User: The target is a polyhydroxyalkanoic acid system protein from Bradymonadaceae.

Target sequence: MADITIRRAHGMDHAEAKDKVHQIVDDLDYVDTAKWNGDGTKADIKGKGFKGDVAVTDTELVVNINLKLFAKPLKGKIEDQINKRMDSYFA

Starting antibody Fv, each chain numbered sequentially: VH: EVQLVESGGGLVQPGRSLRLSCTTSGFTLSKYWISWFRQAPGKGLEWVGFIMNILAVGTAEYAAFVKGRFTISRDDSRSIAYLQMTSLKPEDTAVYYCSRDDDHGIGFAYWGQGTLVTVSS VL: DILMTQTPLSLSVTPGQPASISCKSSQSLLDSDGDILLYWYLQKPGQSPQLLIYEASNRFSGVPERFSGSGSGTDFTLKIRRVEAEDVGVYYCMQSYGVTRTFGQGTKVEIK

Predicted complex (target, then binder):
């Protein structure tokens, strides 16, 4: 069960949403690694203090983040920052 | 080459303030967390605190013995992290180190040489 | 804070003989991902700390094979199979499981 789960309707066609999500993951400074699946619709991501996954479906973007214990007290702040960045990209 | 260089140490009187700098090079500071450590003469290592990268809006955490007196900050555009120390006590006398929190799981692999802070009348 | 207790606090070792250092934590260092957040450092005289072992048992790049780490839960051991003169210094265990990091008291290793 993930510490943070964010679901965001994207309102795009699937190909457009997929391209946008790849751009977002590539642009995030705090993601150290991203490993995309064969069709590019899901990535396992890792960074300092977290790991998670990003998936794009026909209708929505789904982000799941698990935090290391030392970062769990900051869950709310981290969730807010992720939402802010997603708002910037899907505004 | 990853480098961290501490500076700003010196002799200060009890109750005064001092700011230490951790100047970094050979990596992109904004991608990493930075920890400060200290070691009193003849004593063991102690963790002072860390500051997260941009994801956590510069959030820092501290060891209980310095909470409320020390503040960690960062200026990623200049590749510098800071340790602001206030209300200094003789027991804060130590060599202060900064270290980069490295790759997932590997911990603190890169350390500076340290800067000595002596708190004495 | 998680307390880290090292034993012994001092070792005097004849070159070529083994050394073993124990580290006990006040709670388990095993996280939900199966990672053991226990680290070993060596501080040689006059130097900054250097990483030896990460996540209880993994040697950091460049660390000689004579060093090995083991343990799980709350009990951890660093072993030096054959101590060399360059191994003198103070050894520390550290936990990175909690919000705060804590070190053991240190074990001074010297050649006799």
């Amino acid at each position: 069960m993930a510490d943070i789960t964010i679901r965001r309707a994207h309102g795009m066609d699937h190909a457009e949403a997929k391209d946008k999500v790849h751009q977002i993951v590539d642009d995030l400074d705090y993601v150290d690694t991203a490993k995309w699946n064969g069709d590019g619709t899901k990535a396992d991501i890792k960074g300092k203090g977290f790991k998670g996954d990003v998936a794009v479906t026909d209708t929505e973007l789904v982000v799941n983040i698990n935090l290391k214990l030392f970062a769990k007290p900051l869950k709310g702040k981290i969730e807010d920052q992720i939402n802010k960045r997603m708002d910037s990209y899907f505004a | 080459e990853v480098q961290l260089v501490e500076s700003g140490g010196g002799l200060v009187q009890p109750g005064r303030s001092l700011r230490l700098s951790c100047t970094t090079s050979g990596f992109t500071l904004s991608k990493y967390w930075i920890s400060w450590f200290r070691q009193a003469p003849g004593k063991g290592l102690e963790w002072v605190g860390f500051i997260m990268n941009i994801l956590a809006v510069g959030t820092a955490e501290y060891a209980a013995f310095v909470k409320g007196r020390f503040t960690i900050s960062r200026d990623d555009s200049r590749s510098i992290a800071y340790l602001q120390m206030t209300s200094l006590k003789p027991e804060d006398t130590a060599v202060y180190y900064c270290s980069r929190d490295d790759d997932h799981g590997i911990g603190f692999a890169y350390w500076g040489q340290g800067t000595l802070v002596t708190v004495s009348s | 804070d998680i307390l880290m207790t090292q034993t012994p606090l001092s070792l005097s070792v004849t070159p070529g003989q083994p050394a073993s250092i124990s580290c006990k934590s006040s709670q388990s260092l095993l996280d939900s991902d199966g990672d053991i957040l226990l680290y070993w450092y060596l501080q040689k005289p006059g130097q900054s700390p250097q990483l030896l072992i990460y996540e209880a048992s993994n040697r950091f790049s460049g660390v000689p094979e004579r060093f090995s780490g083991s343990g799980s839960g709350t009990d951890f051991t660093l072993k030096i199979r054959r101590v060399e003169a360059e191994d003198v210094g103070v050894y520390y265990c550290m936990q990175s499981y909690g919000v705060t990091r804590t070190f053991g008291q240190g074990t001074k290793v010297e050649i006799k």

All structures and outcomes here are computed, not measured. What does heavy-chain I54V do in the first round?

Advisor: Ile54, in CDR-H2, has no assignable contacts because the starting antibody cannot be placed reliably. The mutation is predicted to be neutral. Valine lies against target Tyr30, but trimming one carbon apparently changes little. The parent sequence stays.

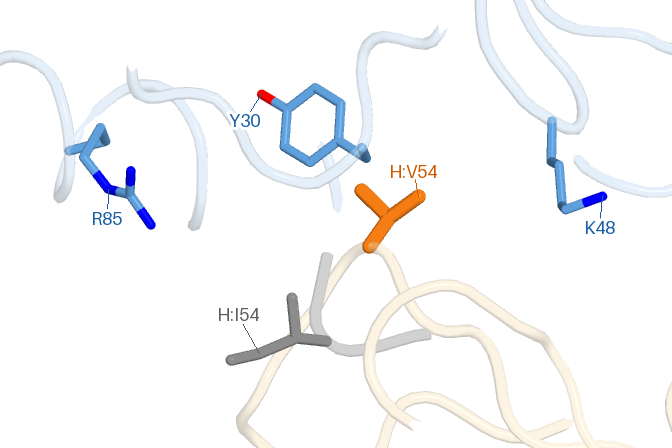
Heavy-chain I54V, old side chain gray and new orange, with target Tyr30, Lys48 and Arg85 in blue. These views use one predicted model apiece and draw its polar contacts as dashes; the text follows the consensus of the predictions, so the two can differ.

User: What about heavy-chain V57T?

Advisor: The partners of Val57, also in CDR-H2, are likewise unknown. This too is predicted to be neutral and is not kept. The placement remains uncertain, so contacts offer no explanation.

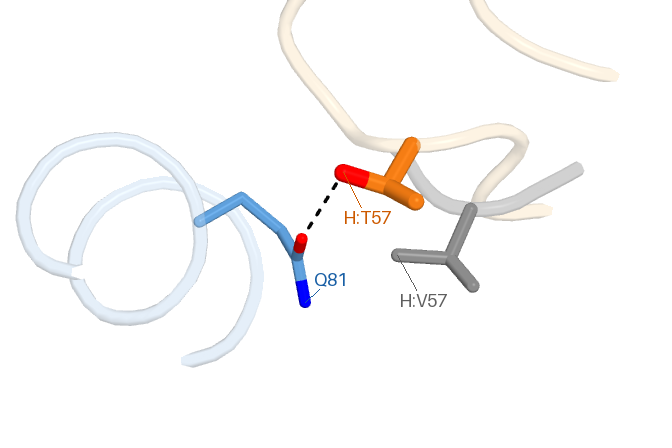
Heavy-chain V57T with target Gln81.

User: And heavy-chain N53V+L55M?

Advisor: Neither CDR-H2 residue has dependable contacts beforehand. The pair brings a large predicted gain and becomes the parent sequence. Met55 nestles among target Tyr30, Phe50, Ile65, Ile78 and Ile82, while Val53 grazes target Lys48. Flexible methionine plausibly suits this hydrophobic pocket, though the two mutations' effects cannot be separated.

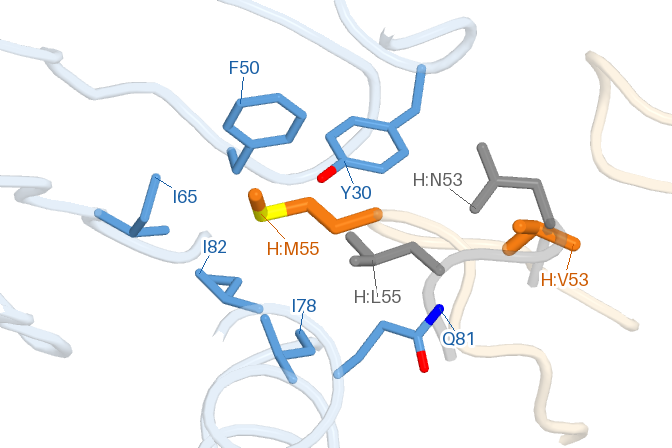
Heavy-chain N53V+L55M with target Tyr30, Phe50, Ile65, Ile78 and Ile82.

User: How does heavy-chain V57L+T59I+D103S fare?

Advisor: Val57 rests on target Lys77, Ile78 and Gln81, and Thr59 on Leu74. Asp103, in CDR-H3, brushes target Lys48, Gly49, Lys68 and Phe70. The result is a large predicted loss, so the parent sequence stands.

Leu57 keeps the same partners, Ile59 adds target Lys77 and Ile78, and Ser103 only grazes Lys48. However, heavy-chain Met52, Ile54 and Met55 lose target Phe70, Gly49 and Ile78, respectively. Extra bulk against the helix may unseat the rest of CDR-H2.

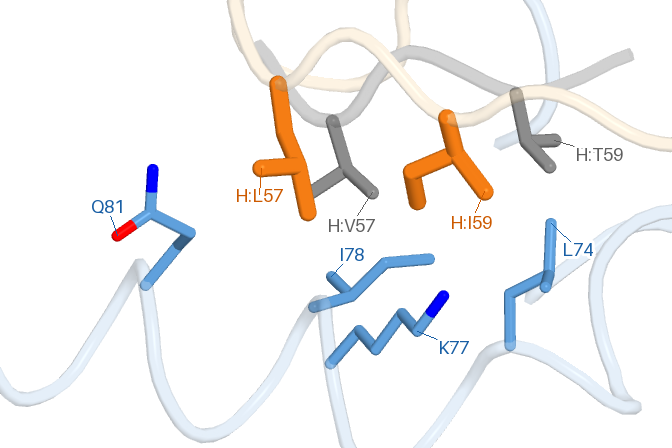
Heavy-chain V57L+T59I with target Leu74, Lys77, Ile78 and Gln81.

User: What happens with heavy-chain W33D+M52L+I54V?

Advisor: Trp33, in CDR-H1, lies on target Lys48 and Phe70. Met52 touches target Phe70, and Ile54 meets Gly49, Ala71 and Ile78. The set is predicted to be beneficial and carries forward.

Asp33 forms a salt bridge with target Lys48, and Leu52 and Val54 both add target Leu74. The heavy-chain Val53 backbone hydrogen-bonds to Lys48, and light-chain Asp33 pairs with target Lys68, although heavy-chain Met55 loses target Ile82. Better charge pairing and helix packing probably contribute together.

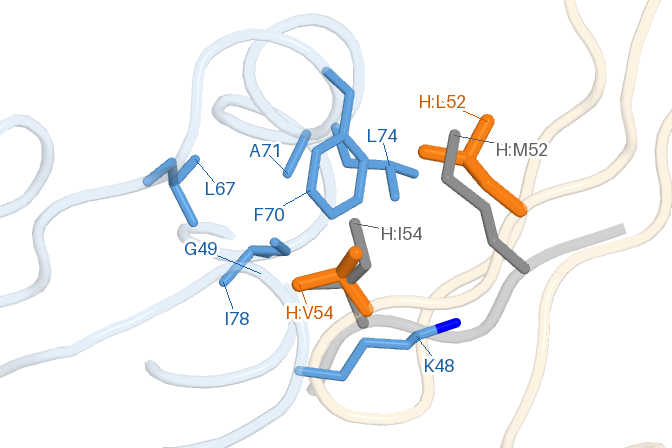
Heavy-chain M52L+I54V with target Gly49, Phe70, Ala71, Leu74 and Ile78.

User: And heavy-chain M55P+G58H?

Advisor: Met55 sits among target Tyr30, Phe50, Ile65 and Ile78, while Gly58 skims target Leu74 and Lys77. A large predicted loss rules the pair out. Pro55 retains only Phe50 and Ile65, and His58 makes a backbone hydrogen bond with target Gln81. The antibody shifts, gaining some contacts but losing its salt bridge and hydrogen bond to target Lys48. Proline may underfill the pocket, and either mutation could distort the loop.

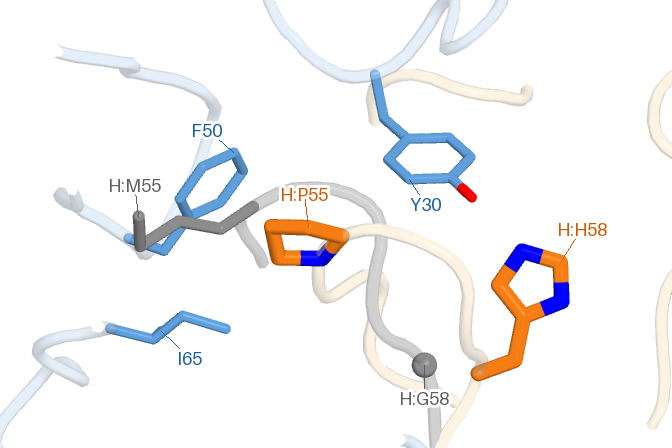
Heavy-chain M55P+G58H, the old binder overlaid on the new pose, with target Tyr30, Phe50 and Ile65.

User: What does light-chain L37F do?

Advisor: Leu37, in CDR-L1, makes no consistent contact with the target. The mutation gives a predicted gain and is kept. Phe37 has no stable partner either, and heavy-chain Asp103 loses target Lys48, so the contacts do not explain the gain.

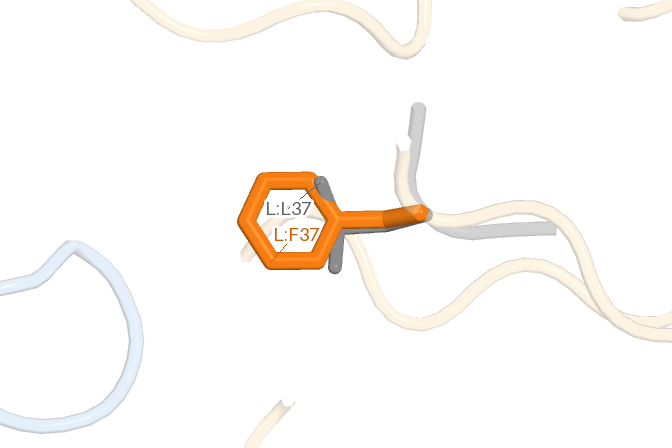
Light-chain L37F, with no target residue near enough to show.

User: How about heavy-chain G58S+D101N+A109F?

Advisor: Gly58 has a backbone hydrogen bond with target Lys77, while Asp101 and Ala109, in CDR-H3, lack lasting contacts. This round is predicted to be beneficial and supplies the new parent sequence.

Ser58 keeps the bond, Asn101 grazes target Lys48, and Phe109 finds no regular partner. Elsewhere, heavy-chain Lys31 pairs with target Asp29 and light-chain Phe37 meets target Phe70, while heavy-chain Val54 and Asp103 lose target Gly49 and Phe70, respectively. The benefit may come indirectly from loop rearrangement.

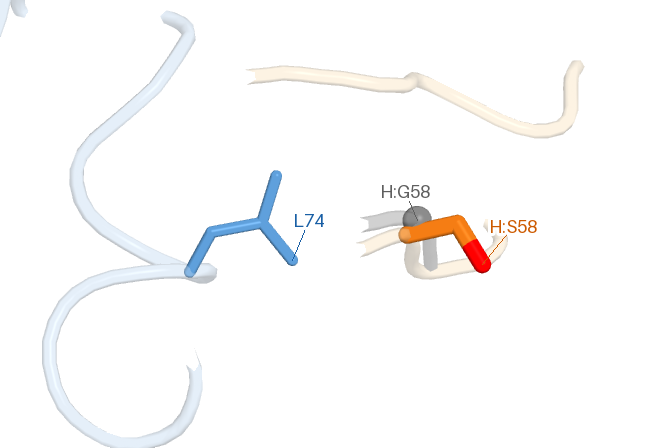
Heavy-chain G58S with target Leu74.

User: And light-chain Y97T?

Advisor: Tyr97, in CDR-L3, leans on target Leu69. The prediction is essentially unchanged, and tyrosine stays. Threonine only brushes target Leu69 and Phe70, suggesting that the ring is dispensable.

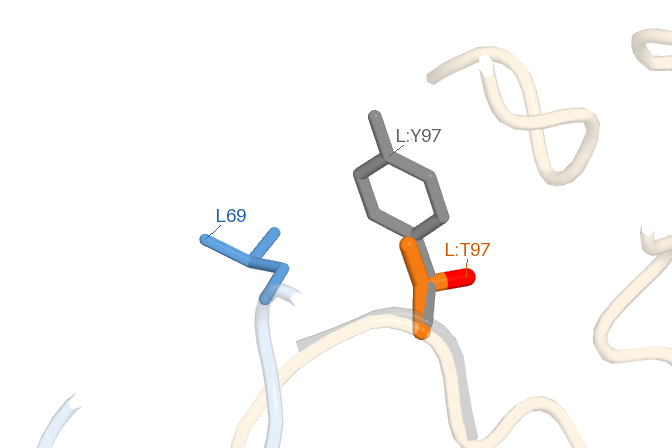
Light-chain Y97T with target Leu69.

User: What about heavy-chain S58W?

Advisor: Ser58 holds the backbone hydrogen bond with target Lys77. Tryptophan is predicted to be neutral and is not adopted. The bond persists, as with glycine and serine, so it probably depends little on the side chain.

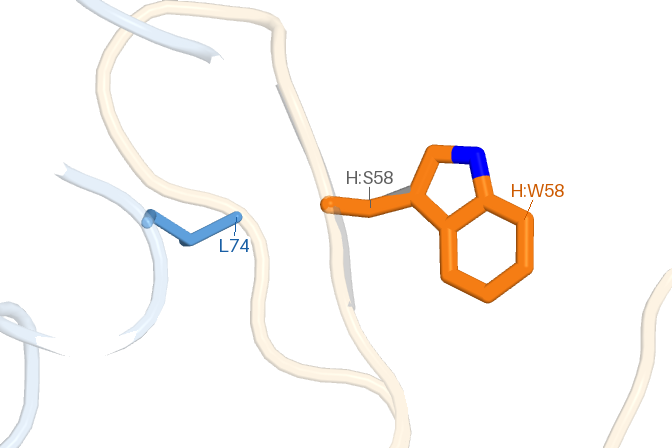
Heavy-chain S58W with target Leu74.

User: What follows from light-chain D31A+Y97F+R101K?

Advisor: Asp31, in CDR-L1, forms a salt bridge with target Lys68. In CDR-L3, Tyr97 touches target Leu69 and Arg101 skims Phe70. There is a large predicted loss, and the set is dropped.

Phe97 keeps Leu69, but Ala31 and Lys101 disengage. Light-chain Asp33 also loses target Lys51, and light-chain Phe37 loses Phe70. Since position 97 tolerates threonine, the lost charge pairing or the arginine replacement seems the likelier cause.

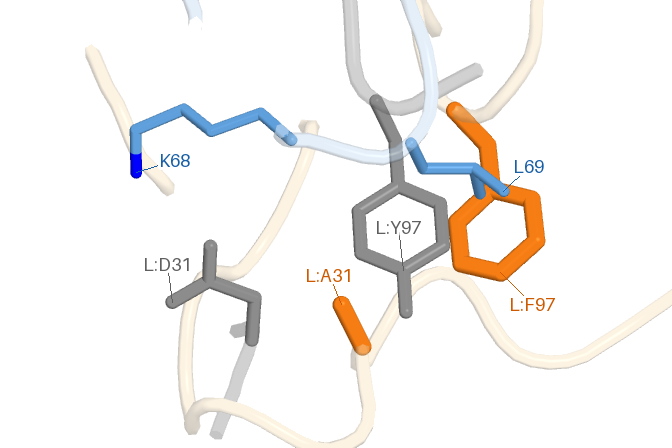
Light-chain D31A+Y97F with target Lys68 and Leu69.

User: And heavy-chain M55I + light-chain D31W?

Advisor: Met55 occupies the pocket of target Tyr30, Phe50, Ile65 and Ile78, and Asp31 pairs with target Lys68. The combination is predicted to be strongly deleterious and is discarded. Ile55 misses Ile65, Trp31 lies across target Leu67, Lys68 and Leu69, and light-chain Val99 loses target Phe70. A shorter reach into the pocket, the missing salt bridge, or both could be responsible.

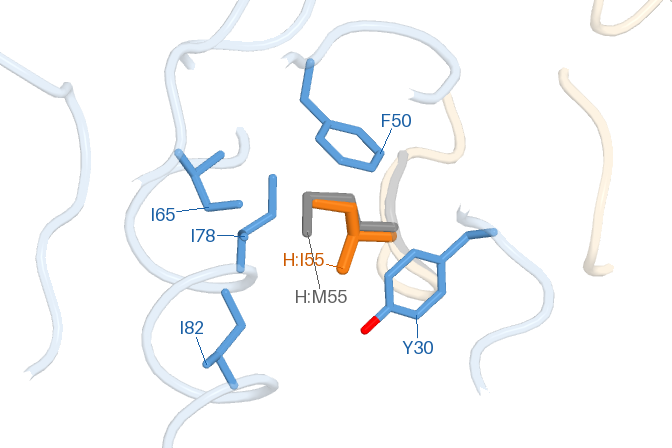
Heavy-chain M55I with target Tyr30, Phe50, Ile65 and Ile78.

User: How does heavy-chain V57F fare?

Advisor: Val57 fits against target Leu74, Lys77, Ile78 and Gln81. This mutation alone causes a large predicted loss, so valine remains. Phenylalanine keeps only Ile78 and Gln81, probably because its ring is too bulky to sit closely along the helix.

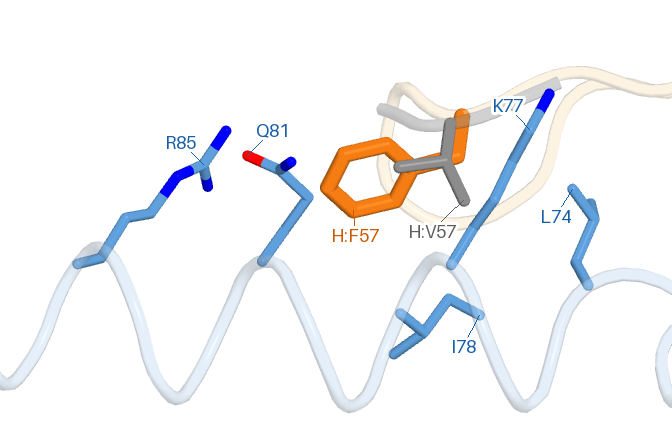
Heavy-chain V57F with target Leu74, Lys77, Ile78 and Gln81.

User: What about heavy-chain L52W + light-chain D33Q+Y97W?

Advisor: Leu52 touches target Phe70 and Leu74, Asp33 bridges target Lys51 and Lys68, and Tyr97 meets target Leu69. The predicted loss is large, leaving the parent sequence in place.

Both tryptophans keep the old partners, but Gln33 detaches. Salt bridges from heavy-chain Lys31 to target Asp29 and light-chain Asp31 to Lys68 vanish, as does the hydrogen bond to target Lys77. Lost charge and added bulk may both contribute.

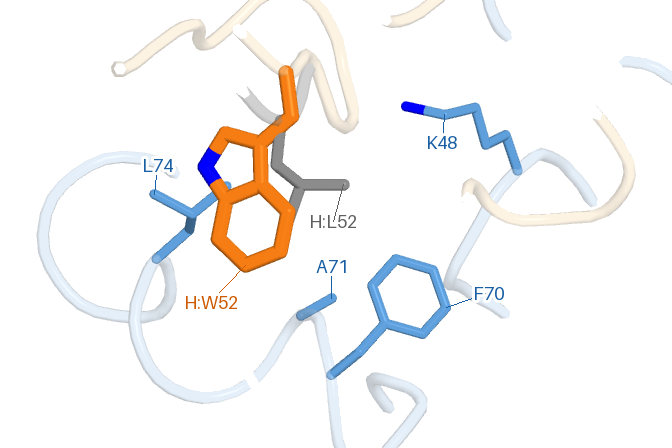
Heavy-chain L52W with target Lys48, Phe70, Ala71 and Leu74.

User: And heavy-chain V54L + light-chain D33K+D35T?

Advisor: Val54 contacts target Ala71 and Leu74. Both aspartates pair with target Lys68, and Asp33 also with Lys51. The set is predicted to be strongly deleterious and is not kept.

Leu54 touches target Lys48, Gly49, Ala71 and Ile78 but leaves Leu74. Lys33 and Thr35 find no stable partners, and the salt bridges from position 31 of both antibody chains disappear. Placing a positive charge near the target's lysines plausibly repels them, though the leucine may matter too.

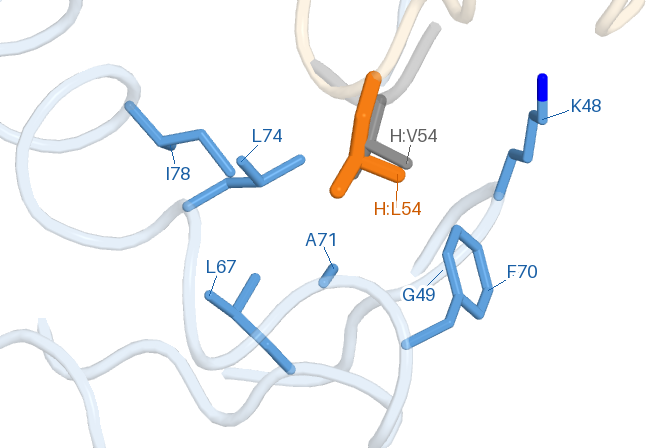
Heavy-chain V54L with target Lys48, Gly49, Ala71, Leu74 and Ile78.

User: Which design is best overall?

Advisor: The parent sequence from round eight, a large predicted gain over the start, with a confidently modelled interface. It carries heavy-chain W33D+M52L+N53V+I54V+L55M+G58S+D101N+A109F and light-chain L37F.

Its sequence: VH: EVQLVESGGGLVQPGRSLRLSCTTSGFTLSKYDISWFRQAPGKGLEWVGFILVVMAVSTAEYAAFVKGRFTISRDDSRSIAYLQMTSLKPEDTAVYYCSRNDDHGIGFFYWGQGTLVTVSS VL: DILMTQTPLSLSVTPGQPASISCKSSQSLLDSDGDIFLYWYLQKPGQSPQLLIYEASNRFSGVPERFSGSGSGTDFTLKIRRVEAEDVGVYYCMQSYGVTRTFGQGTKVEIK

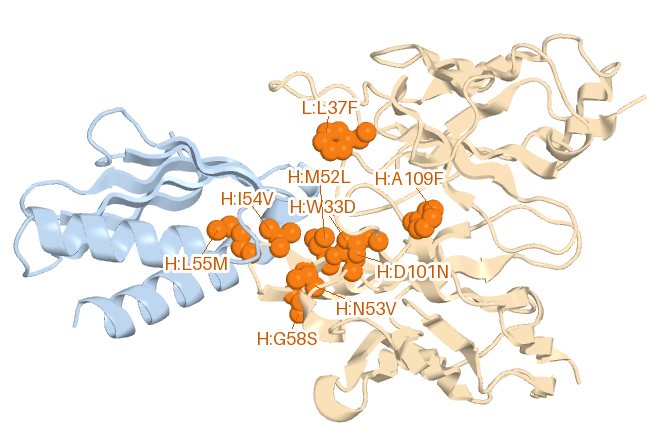
The final complex, target pale blue and antibody pale orange, with mutated side chains as orange spheres.

User: What does this target want from a binder?

Advisor: The predictions favor a hydrophobic CDR-H2. Flexible heavy-chain Met55 reaches the pocket of target Tyr30, Phe50, Ile65 and Ile78, while modestly sized heavy-chain Leu52, Val54, Val57 and Thr59 cover the helical surface around target Leu74. Heavy-chain positions 53 and 58 add backbone hydrogen bonds, and light-chain Phe37 and Val99 cover target Phe70.

They also favor complementary charges around that core: light-chain Asp31, Asp33 and Asp35 facing target Lys68 and Lys51, heavy-chain Asp33 facing target Lys48, and heavy-chain Lys31 facing target Asp29.

Heavy-chain position 58 and light-chain position 97 appear tolerant. The clearest thing to avoid is an aromatic ring at heavy-chain position 57. Replacing heavy-chain Met55 with proline or isoleucine, enlarging its CDR-H2 neighbors at 52 and 54, and removing the light-chain aspartates also look unfavorable, though that evidence comes only from combined mutations.